# Designing a minibinder against Porphyromonas RimP

The target was RimP, a ribosome maturation factor from Porphyromonas.

Target sequence: MVEVKDVEQAVGAFLEQHEGYFLVRAEVKANNRIEVEVDHDTDPVDIDTIVALTRHIEASLDREQEDFELEVSSAGLTTPLEGVRRYRKFVGRELEVLLKRGVKEVGLLERADEKVFVLVVTRMERPEGERRKRPIEHRLELKYDEVKKAVYNLKV

Starting binder, a 90-residue helical protein: QEREEALIKLIALALQYLEEYSKDKDKIYRKAYKRMAKQYFEAAFSIIGDKDEVYKLVQDEMIKLGGKIGFSEKELQEAIKIIREFLKIQ

Structure prediction before any mutation:
Amino acid sequence: MVEVKDVEQAVGAFLEQHEGYFLVRAEVKANNRIEVEVDHDTDPVDIDTIVALTRHIEASLDREQEDFELEVSSAGLTTPLEGVRRYRKFVGRELEVLLKRGVKEVGLLERADEKVFVLVVTRMERPEGERRKRPIEHRLELKYDEVKKAVYNLKV
Amino acid sequence: QEREEALIKLIALALQYLEEYSKDKDKIYRKAYKRMAKQYFEAAFSIIGDKDEVYKLVQDEMIKLGGKIGFSEKELQEAIKIIREFLKIQ
């Protein structure tokens, strides 16, 4: 069975010469079905890079020892966010965040750093002593390990 | 209005990748184009949530693309098969 560490090593060697690219996920499933997802810090991932990475991984793994099926792709717009670099790419965009405690928040991703990210949630509220509701911004500082699932909110 | 414009853009991108898929004989490029097309169709579906509405928009865009120079009937039929498979429409 192909080991994921060998896949990760091949990907790492390739990405050393491709500034701004990073591994989002590497997985080896049943029947040696290998899945690799990459992204770029700022740019769309181009097809030529996906193809070059695919060929690099195939050349790095020994098919004579083990047969495998390889799929290399970019992380898509609907792919749940994992890792700080993916979050940083979506700063300025609206996210739907499901917390592990079961609460769902929808708001603007204001910033993402290594330990926390800030989601700005706007709610219509009536402050004490006022007659009308108005939009109130709540800046939620969230730890990545509190998040069950975070996705880009395409509805906008 | 903005929802419709976003959907049309996503579907157009998906169809452009399917066109590249139909033209390319390289096995690895074909897989990459097909995967990209699928991702854009999935994004369009996540906005609408109605498979029939997405399919109608795809048909409208395919008619427009079929009128352009160089878009073959074979490419159109390959795209239809992939779209039907993705949307699971019989």

The site spanned a target helix (Ile47 to Arg55), strand residues Leu70 to Ser74, the loop from Gly76 to Thr78, and the chain's end (Tyr152 to Val156). The binder faced it mainly with its second helix. All structures and binding verdicts here were computed, with no experimental backing.

Replacements were made in the running best, and always refer to binder residues.

## 1. Ala6 and Lys31

The variant with arginine in place of Ala6 and glutamine in place of Lys31 was predicted to bind better than the starting design. Ala6, in the first helix, had made no steady contact, whereas arginine's long side chain donated hydrogen bonds to the backbone of target Leu154 and Val156. Position 31 lost a faint contact with target Leu70, and binder Ala43 settled against target Leu77. The new anchor plausibly helped, and both replacements were kept.

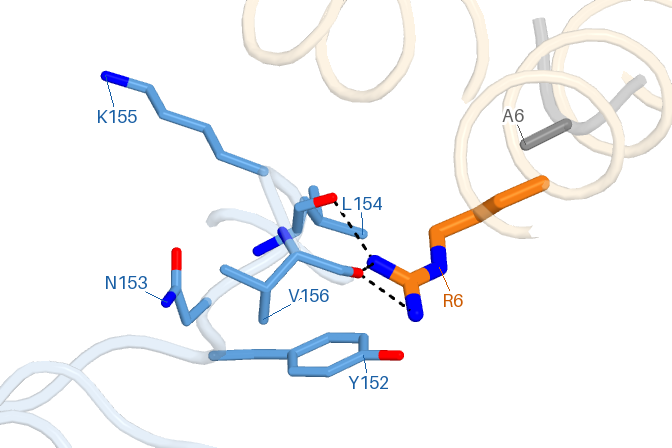
Arginine in place of Ala6 near target Leu154 and Val156, with the old side chain gray, the new one orange and target residues blue. The close-ups each come from a single predicted structure, whose polar contacts are dashed; the description keeps to bonds found in a majority of the models.

## 2. Ile28 and Arg35

With arginine in place of Ile28 and tryptophan in place of Arg35, the binder showed a large loss of predicted affinity. In the second helix, Ile28 had rested on target Val51, Thr54 and Arg55, while Arg35 had formed a salt bridge with target Glu71 and a hydrogen bond to the Val72 backbone. The variant could not be placed reliably. Positive charge beside target Arg55, or bulk against the strand, may have been responsible.

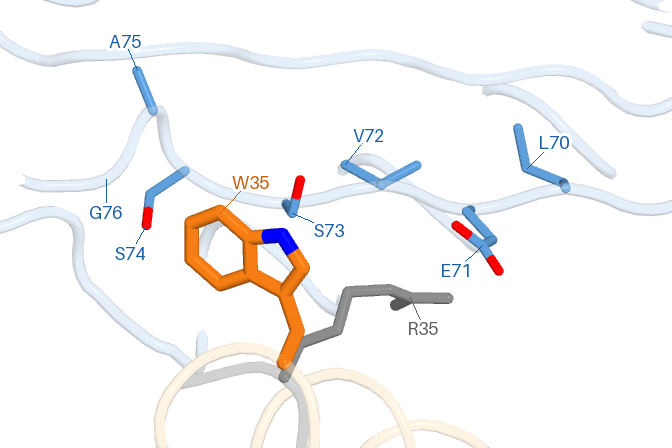
Tryptophan in place of Arg35 near target Glu71 to Ser73, with the variant laid onto the earlier pose.

## 3. Ile28, Arg35 and Met36

For valine in place of Ile28, leucine in place of Arg35 and glutamine in place of Met36, the computed binding verdict was favorable. Valine still met target Val51 and Thr54, though not Arg55. Leucine gave up the salt bridge and lay against target Glu71 and Ser73. Position 36 traded nonpolar contact with target Ile47 for a hydrogen bond to Ser74. Binder Gln31 and Gln39 also gained contacts, with target Glu71 and Gly76 respectively. All three replacements were carried forward, so the salt bridge appeared dispensable.

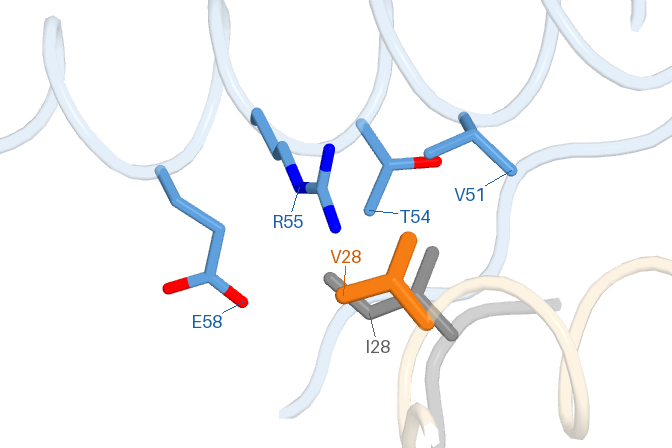
Valine in place of Ile28 beside target Val51, Thr54 and Arg55.

## 4. Val28, Ala43 and Ile47

With phenylalanine in place of Val28, valine in place of Ala43 and tryptophan in place of Ile47, predicted binding deteriorated sharply. The original residues had touched target Val51 and Thr54, Leu77, and Leu154, respectively. No dependable pose emerged. Each replacement added bulk at an existing contact, which suggested crowding without identifying where.

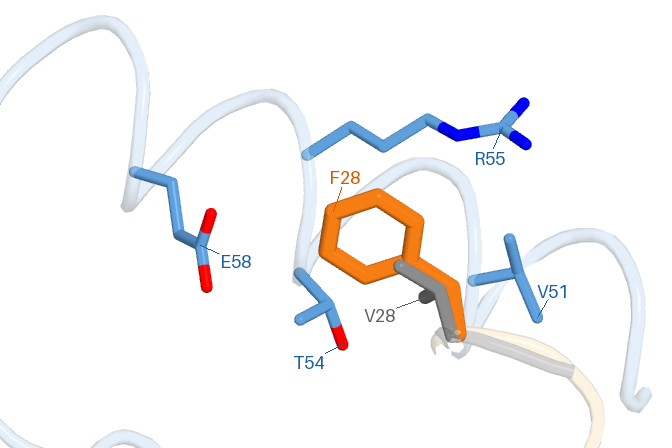
Phenylalanine in place of Val28 near target Val51, Thr54 and Arg55.

## 5. Ala32, Tyr33 and Ala43

Lysine in place of Ala32, tryptophan in place of Tyr33 and glutamate in place of Ala43 gave a severely impaired binder in the prediction. Ala32 and Tyr33 had flanked target Ile47, and Ala43 had met target Leu77. The binder's position became uncertain. Charged groups are costly to bury against such nonpolar residues, and the larger ring may also have fitted badly.

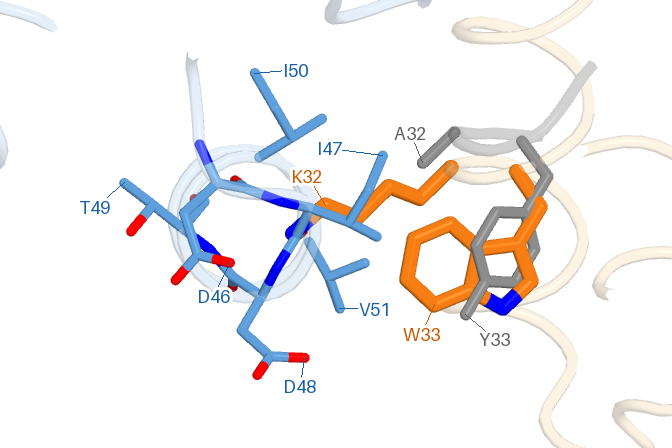
Lysine in place of Ala32 and tryptophan in place of Tyr33 near target Ile47, with the variant laid onto the earlier pose.

## 6. Gln16 and Arg84

Relative to the running best, histidine in place of Gln16 and lysine in place of Arg84 made an about equivalent binder in the model. These positions, in the first and fourth helices, had no steady target contact before or after. Neither replacement was kept.

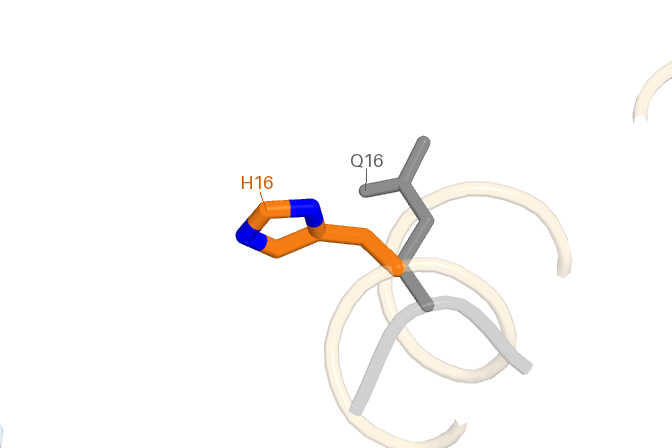
Histidine in place of Gln16, with no target residue close enough to draw.

## 7. Tyr29, Tyr33 and Ala43

The variant with leucine in place of Tyr29, alanine in place of Tyr33 and glycine in place of Ala43 was predicted to bind far worse than the running best. Tyr29 had covered target Ile47, Asp48 and Val51 and hydrogen-bonded to Asp48. The variant lacked both rings around target Ile47 and the methyl group against Leu77, and found no convincing pose. Lost packing was a likely cause, and glycine can also weaken a helix.

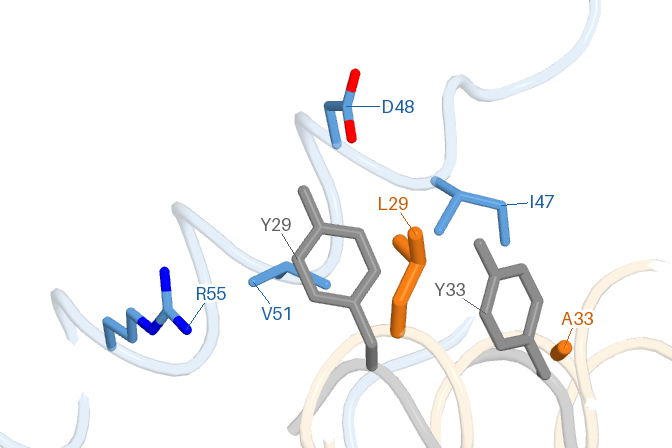
Leucine in place of Tyr29 and alanine in place of Tyr33 near target Ile47, Asp48 and Val51, with the variant laid onto the earlier pose.

## 8. Gln39 and Ala44

Carrying serine in place of Gln39 and leucine in place of Ala44, the binder showed a gain in predicted affinity. Glutamine had leaned on target Gly76, which serine only grazed. Position 44, also in the second helix, made no steady target contact either way. The contacts did not explain the gain. Both replacements joined the running best.

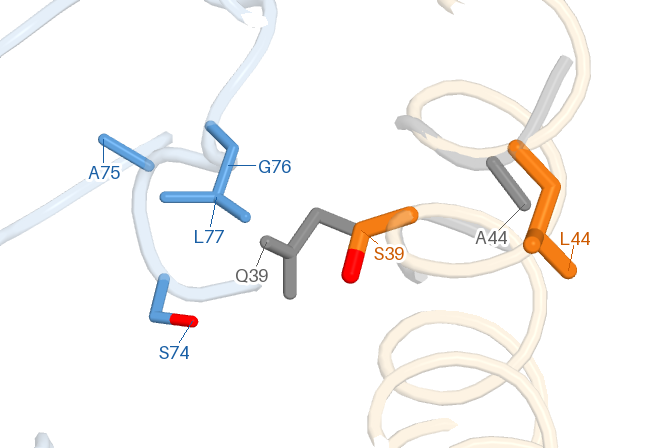
Serine in place of Gln39 and leucine in place of Ala44, with target Ser74 to Leu77.

## 9. Tyr17 and Ala43

For arginine in place of both Tyr17 and Ala43, the computed verdict was strongly unfavorable. Tyr17 had reached from the first helix to target Ile47, while Ala43 sat against target Leu77. The variant had no reliable placement, perhaps because both nonpolar contacts now had to accommodate long, charged side chains.

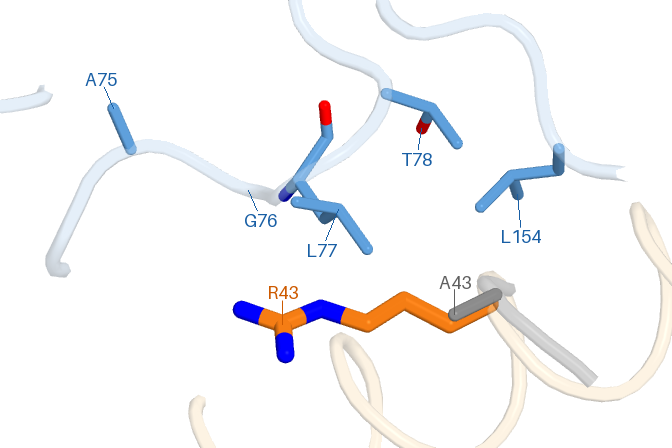
Arginine in place of Ala43 near target Leu77, Thr78 and Leu154.

## 10. Tyr29, Ala32 and Tyr33

With tryptophan in place of Tyr29, arginine in place of Ala32 and phenylalanine in place of Tyr33, modelled binding deteriorated greatly. All three left target Ile47 as the binder took a different pose. Both new rings met target Leu77 and Tyr152, and tryptophan also reached Phe90 and Arg93. Arginine hydrogen-bonded to the backbone of target Lys89 but brought like charges together. These contacts apparently could not make up for the original cluster.

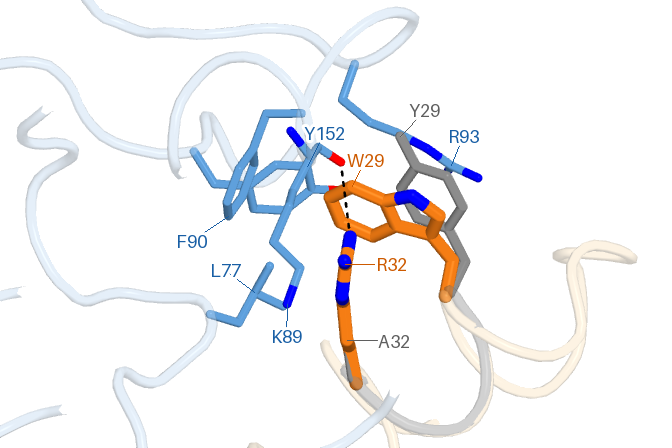
Tryptophan in place of Tyr29 and arginine in place of Ala32 near target Leu77, Lys89 and Phe90, with the old binder laid onto the new pose.

## 11. Glu42 and Ala43

Glutamine in place of Glu42 and valine in place of Ala43 yielded a heavily impaired binder by prediction. Position 42 brushed target Thr78 both before and after. Valine exchanged alanine's packing on target Leu77 for marginal contacts with Leu77, Thr78 and Leu154. Binder Gln36 gained contact with target Ile47, and binder Ser46 with Thr78. Branched valine probably seated poorly against the loop, though the lost charge at 42 could have contributed.

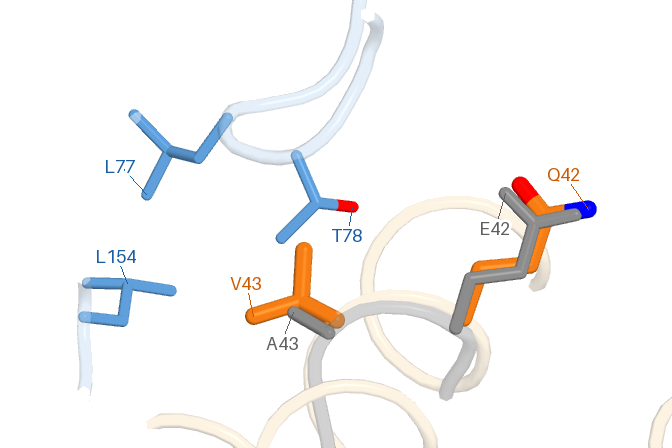
Valine in place of Ala43 and glutamine in place of Glu42 beside target Leu77, Thr78 and Leu154.

## 12. Leu7, Lys9 and Val54

Relative to the running best, isoleucine in place of Leu7, alanine in place of Lys9 and isoleucine in place of Val54 made a better predicted binder. None of these positions, in the first and third helices, steadily touched the target before or after, so contacts offered no explanation. An effect on the binder's own fold was possible. All three were carried forward.

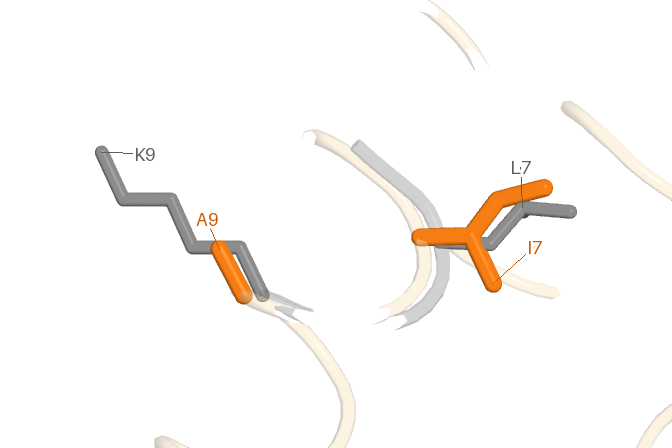
Isoleucine in place of Leu7 and alanine in place of Lys9, with no target residue close enough to draw.

## 13. Tyr29 and Ala32

The variant with phenylalanine in place of Tyr29 and glycine in place of Ala32 was expected to be a much worse binder than the running best. The pose changed: phenylalanine lay against target Leu77, Phe90, Arg93 and Tyr152, and glycine only skimmed Leu77. The replacements removed just the hydroxyl that could bond to target Asp48 and the methyl against target Ile47, suggesting that one or both helped fix the binder's position.

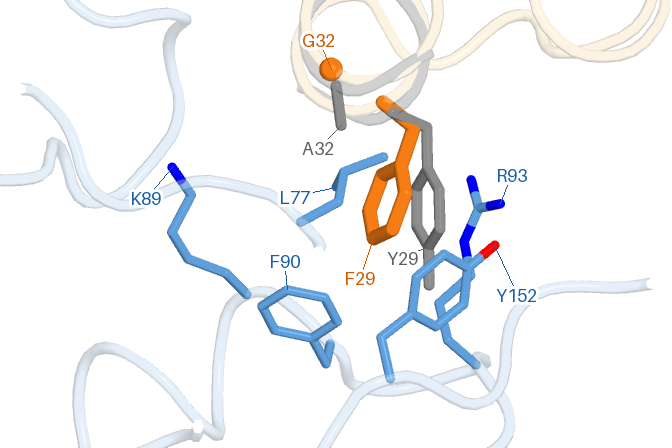
Phenylalanine in place of Tyr29 and glycine in place of Ala32 near target Leu77, Phe90 and Tyr152, with the old binder laid onto the new pose.

## 14. Glu19 and Gly49

With alanine in place of Glu19 and glutamate in place of Gly49, the binder showed essentially no change in predicted affinity. Neither the first-helix position nor the loop position engaged the target in either form, and the running best stood.

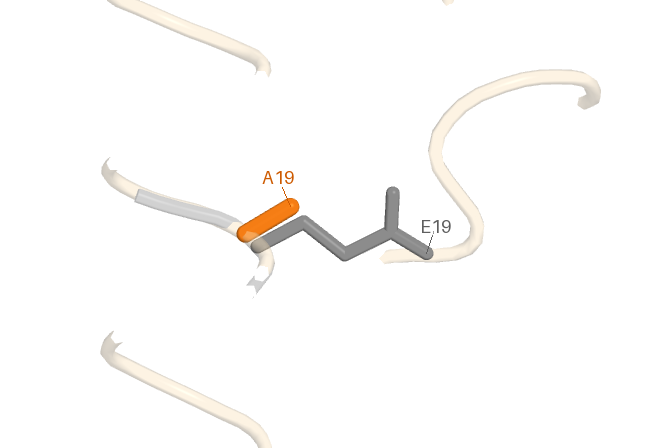
Alanine in place of Glu19, with no target residue close enough to draw.

## 15. Tyr33 and Ser39

For isoleucine in place of Tyr33 and glutamine in place of Ser39, the predicted verdict was highly unfavorable. Isoleucine still touched target Ile47. Glutamine, unlike serine, packed against target Gly76 and hydrogen-bonded to Ser73 and the backbone of Ser74 and Gly76, while binder Gln31 lost contact with target Glu71. Earlier running bests had tolerated Gln39, making the missing ring at 33 the likelier cause.

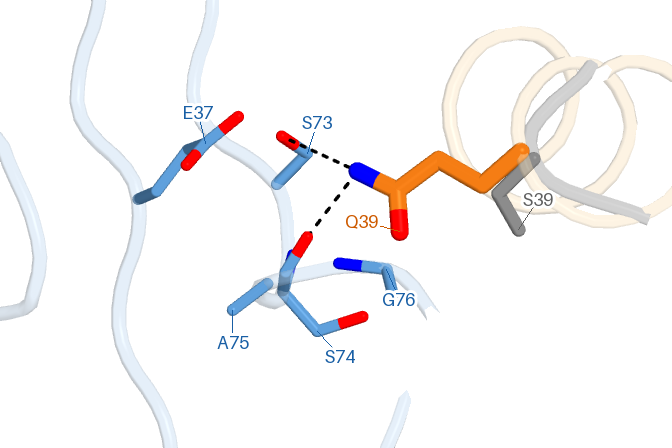
Glutamine in place of Ser39 beside target Ser73, Ser74 and Gly76.

## 16. Arg3 and Ser46

With leucine in place of Arg3 and alanine in place of Ser46, predicted binding persisted about unchanged. Position 3, in the first helix, gained a contact with target Lys155. Position 46 remained in slight contact with target Thr78, Leu154 and Lys155. The added packing at the rim brought no evident benefit, and neither replacement was kept.

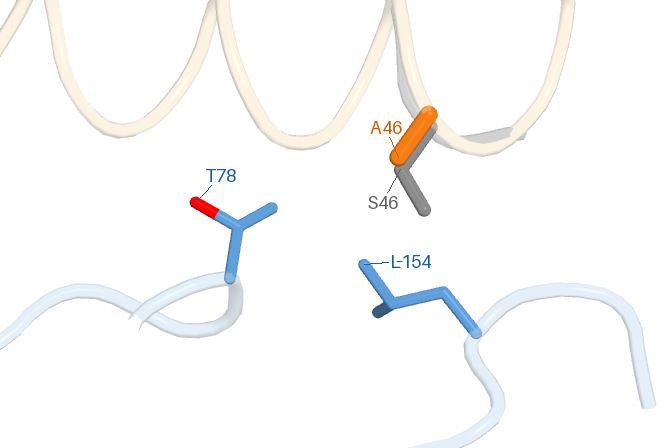
Alanine in place of Ser46 near target Thr78 and Leu154.

## What the predictions favored

The best design overall was variant 12, which included the replacements from variants 1, 3 and 8. It was predicted to bind far better than the start, with a confidently modelled interface.

Final sequence: QEREERIIALIALALQYLEEYSKDKDKVYRQAYKLQAKSYFEALFSIIGDKDEIYKLVQDEMIKLGGKIGFSEKELQEAIKIIREFLKIQ

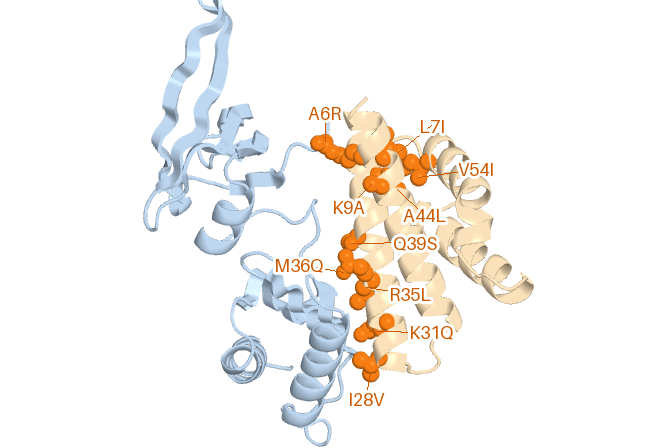
The final complex, with the target pale blue, the binder pale orange and side chains differing from the start as orange spheres.

Because replacements came in groups, preferences at single positions remained inferences. The predictions favored surrounding target Ile47 with binder Tyr17, Tyr29, Tyr33 and a small Ala32, with Tyr29 also hydrogen-bonding to target Asp48. Further along the target helix, they favored compact, nonpolar Val28 against Val51 and Thr54, and retained binder Asp26 paired with target Arg55.

Along the target strand, the favored binder residues were Leu35 for packing, Gln31 and Gln36 for hydrogen bonds to the Leu70 backbone and Ser74, and a small Ser39 nearby. Binder Ala43 fitted against target Leu77, binder Ile47 met target Leu154, and binder Arg6 held the backbone at the target's end.

The predictions argued against arginine or phenylalanine at binder position 28, and against disturbing Tyr29, Ala32, Tyr33 or Ala43. Every variant altering one of those four fared far worse, even when it made new contacts.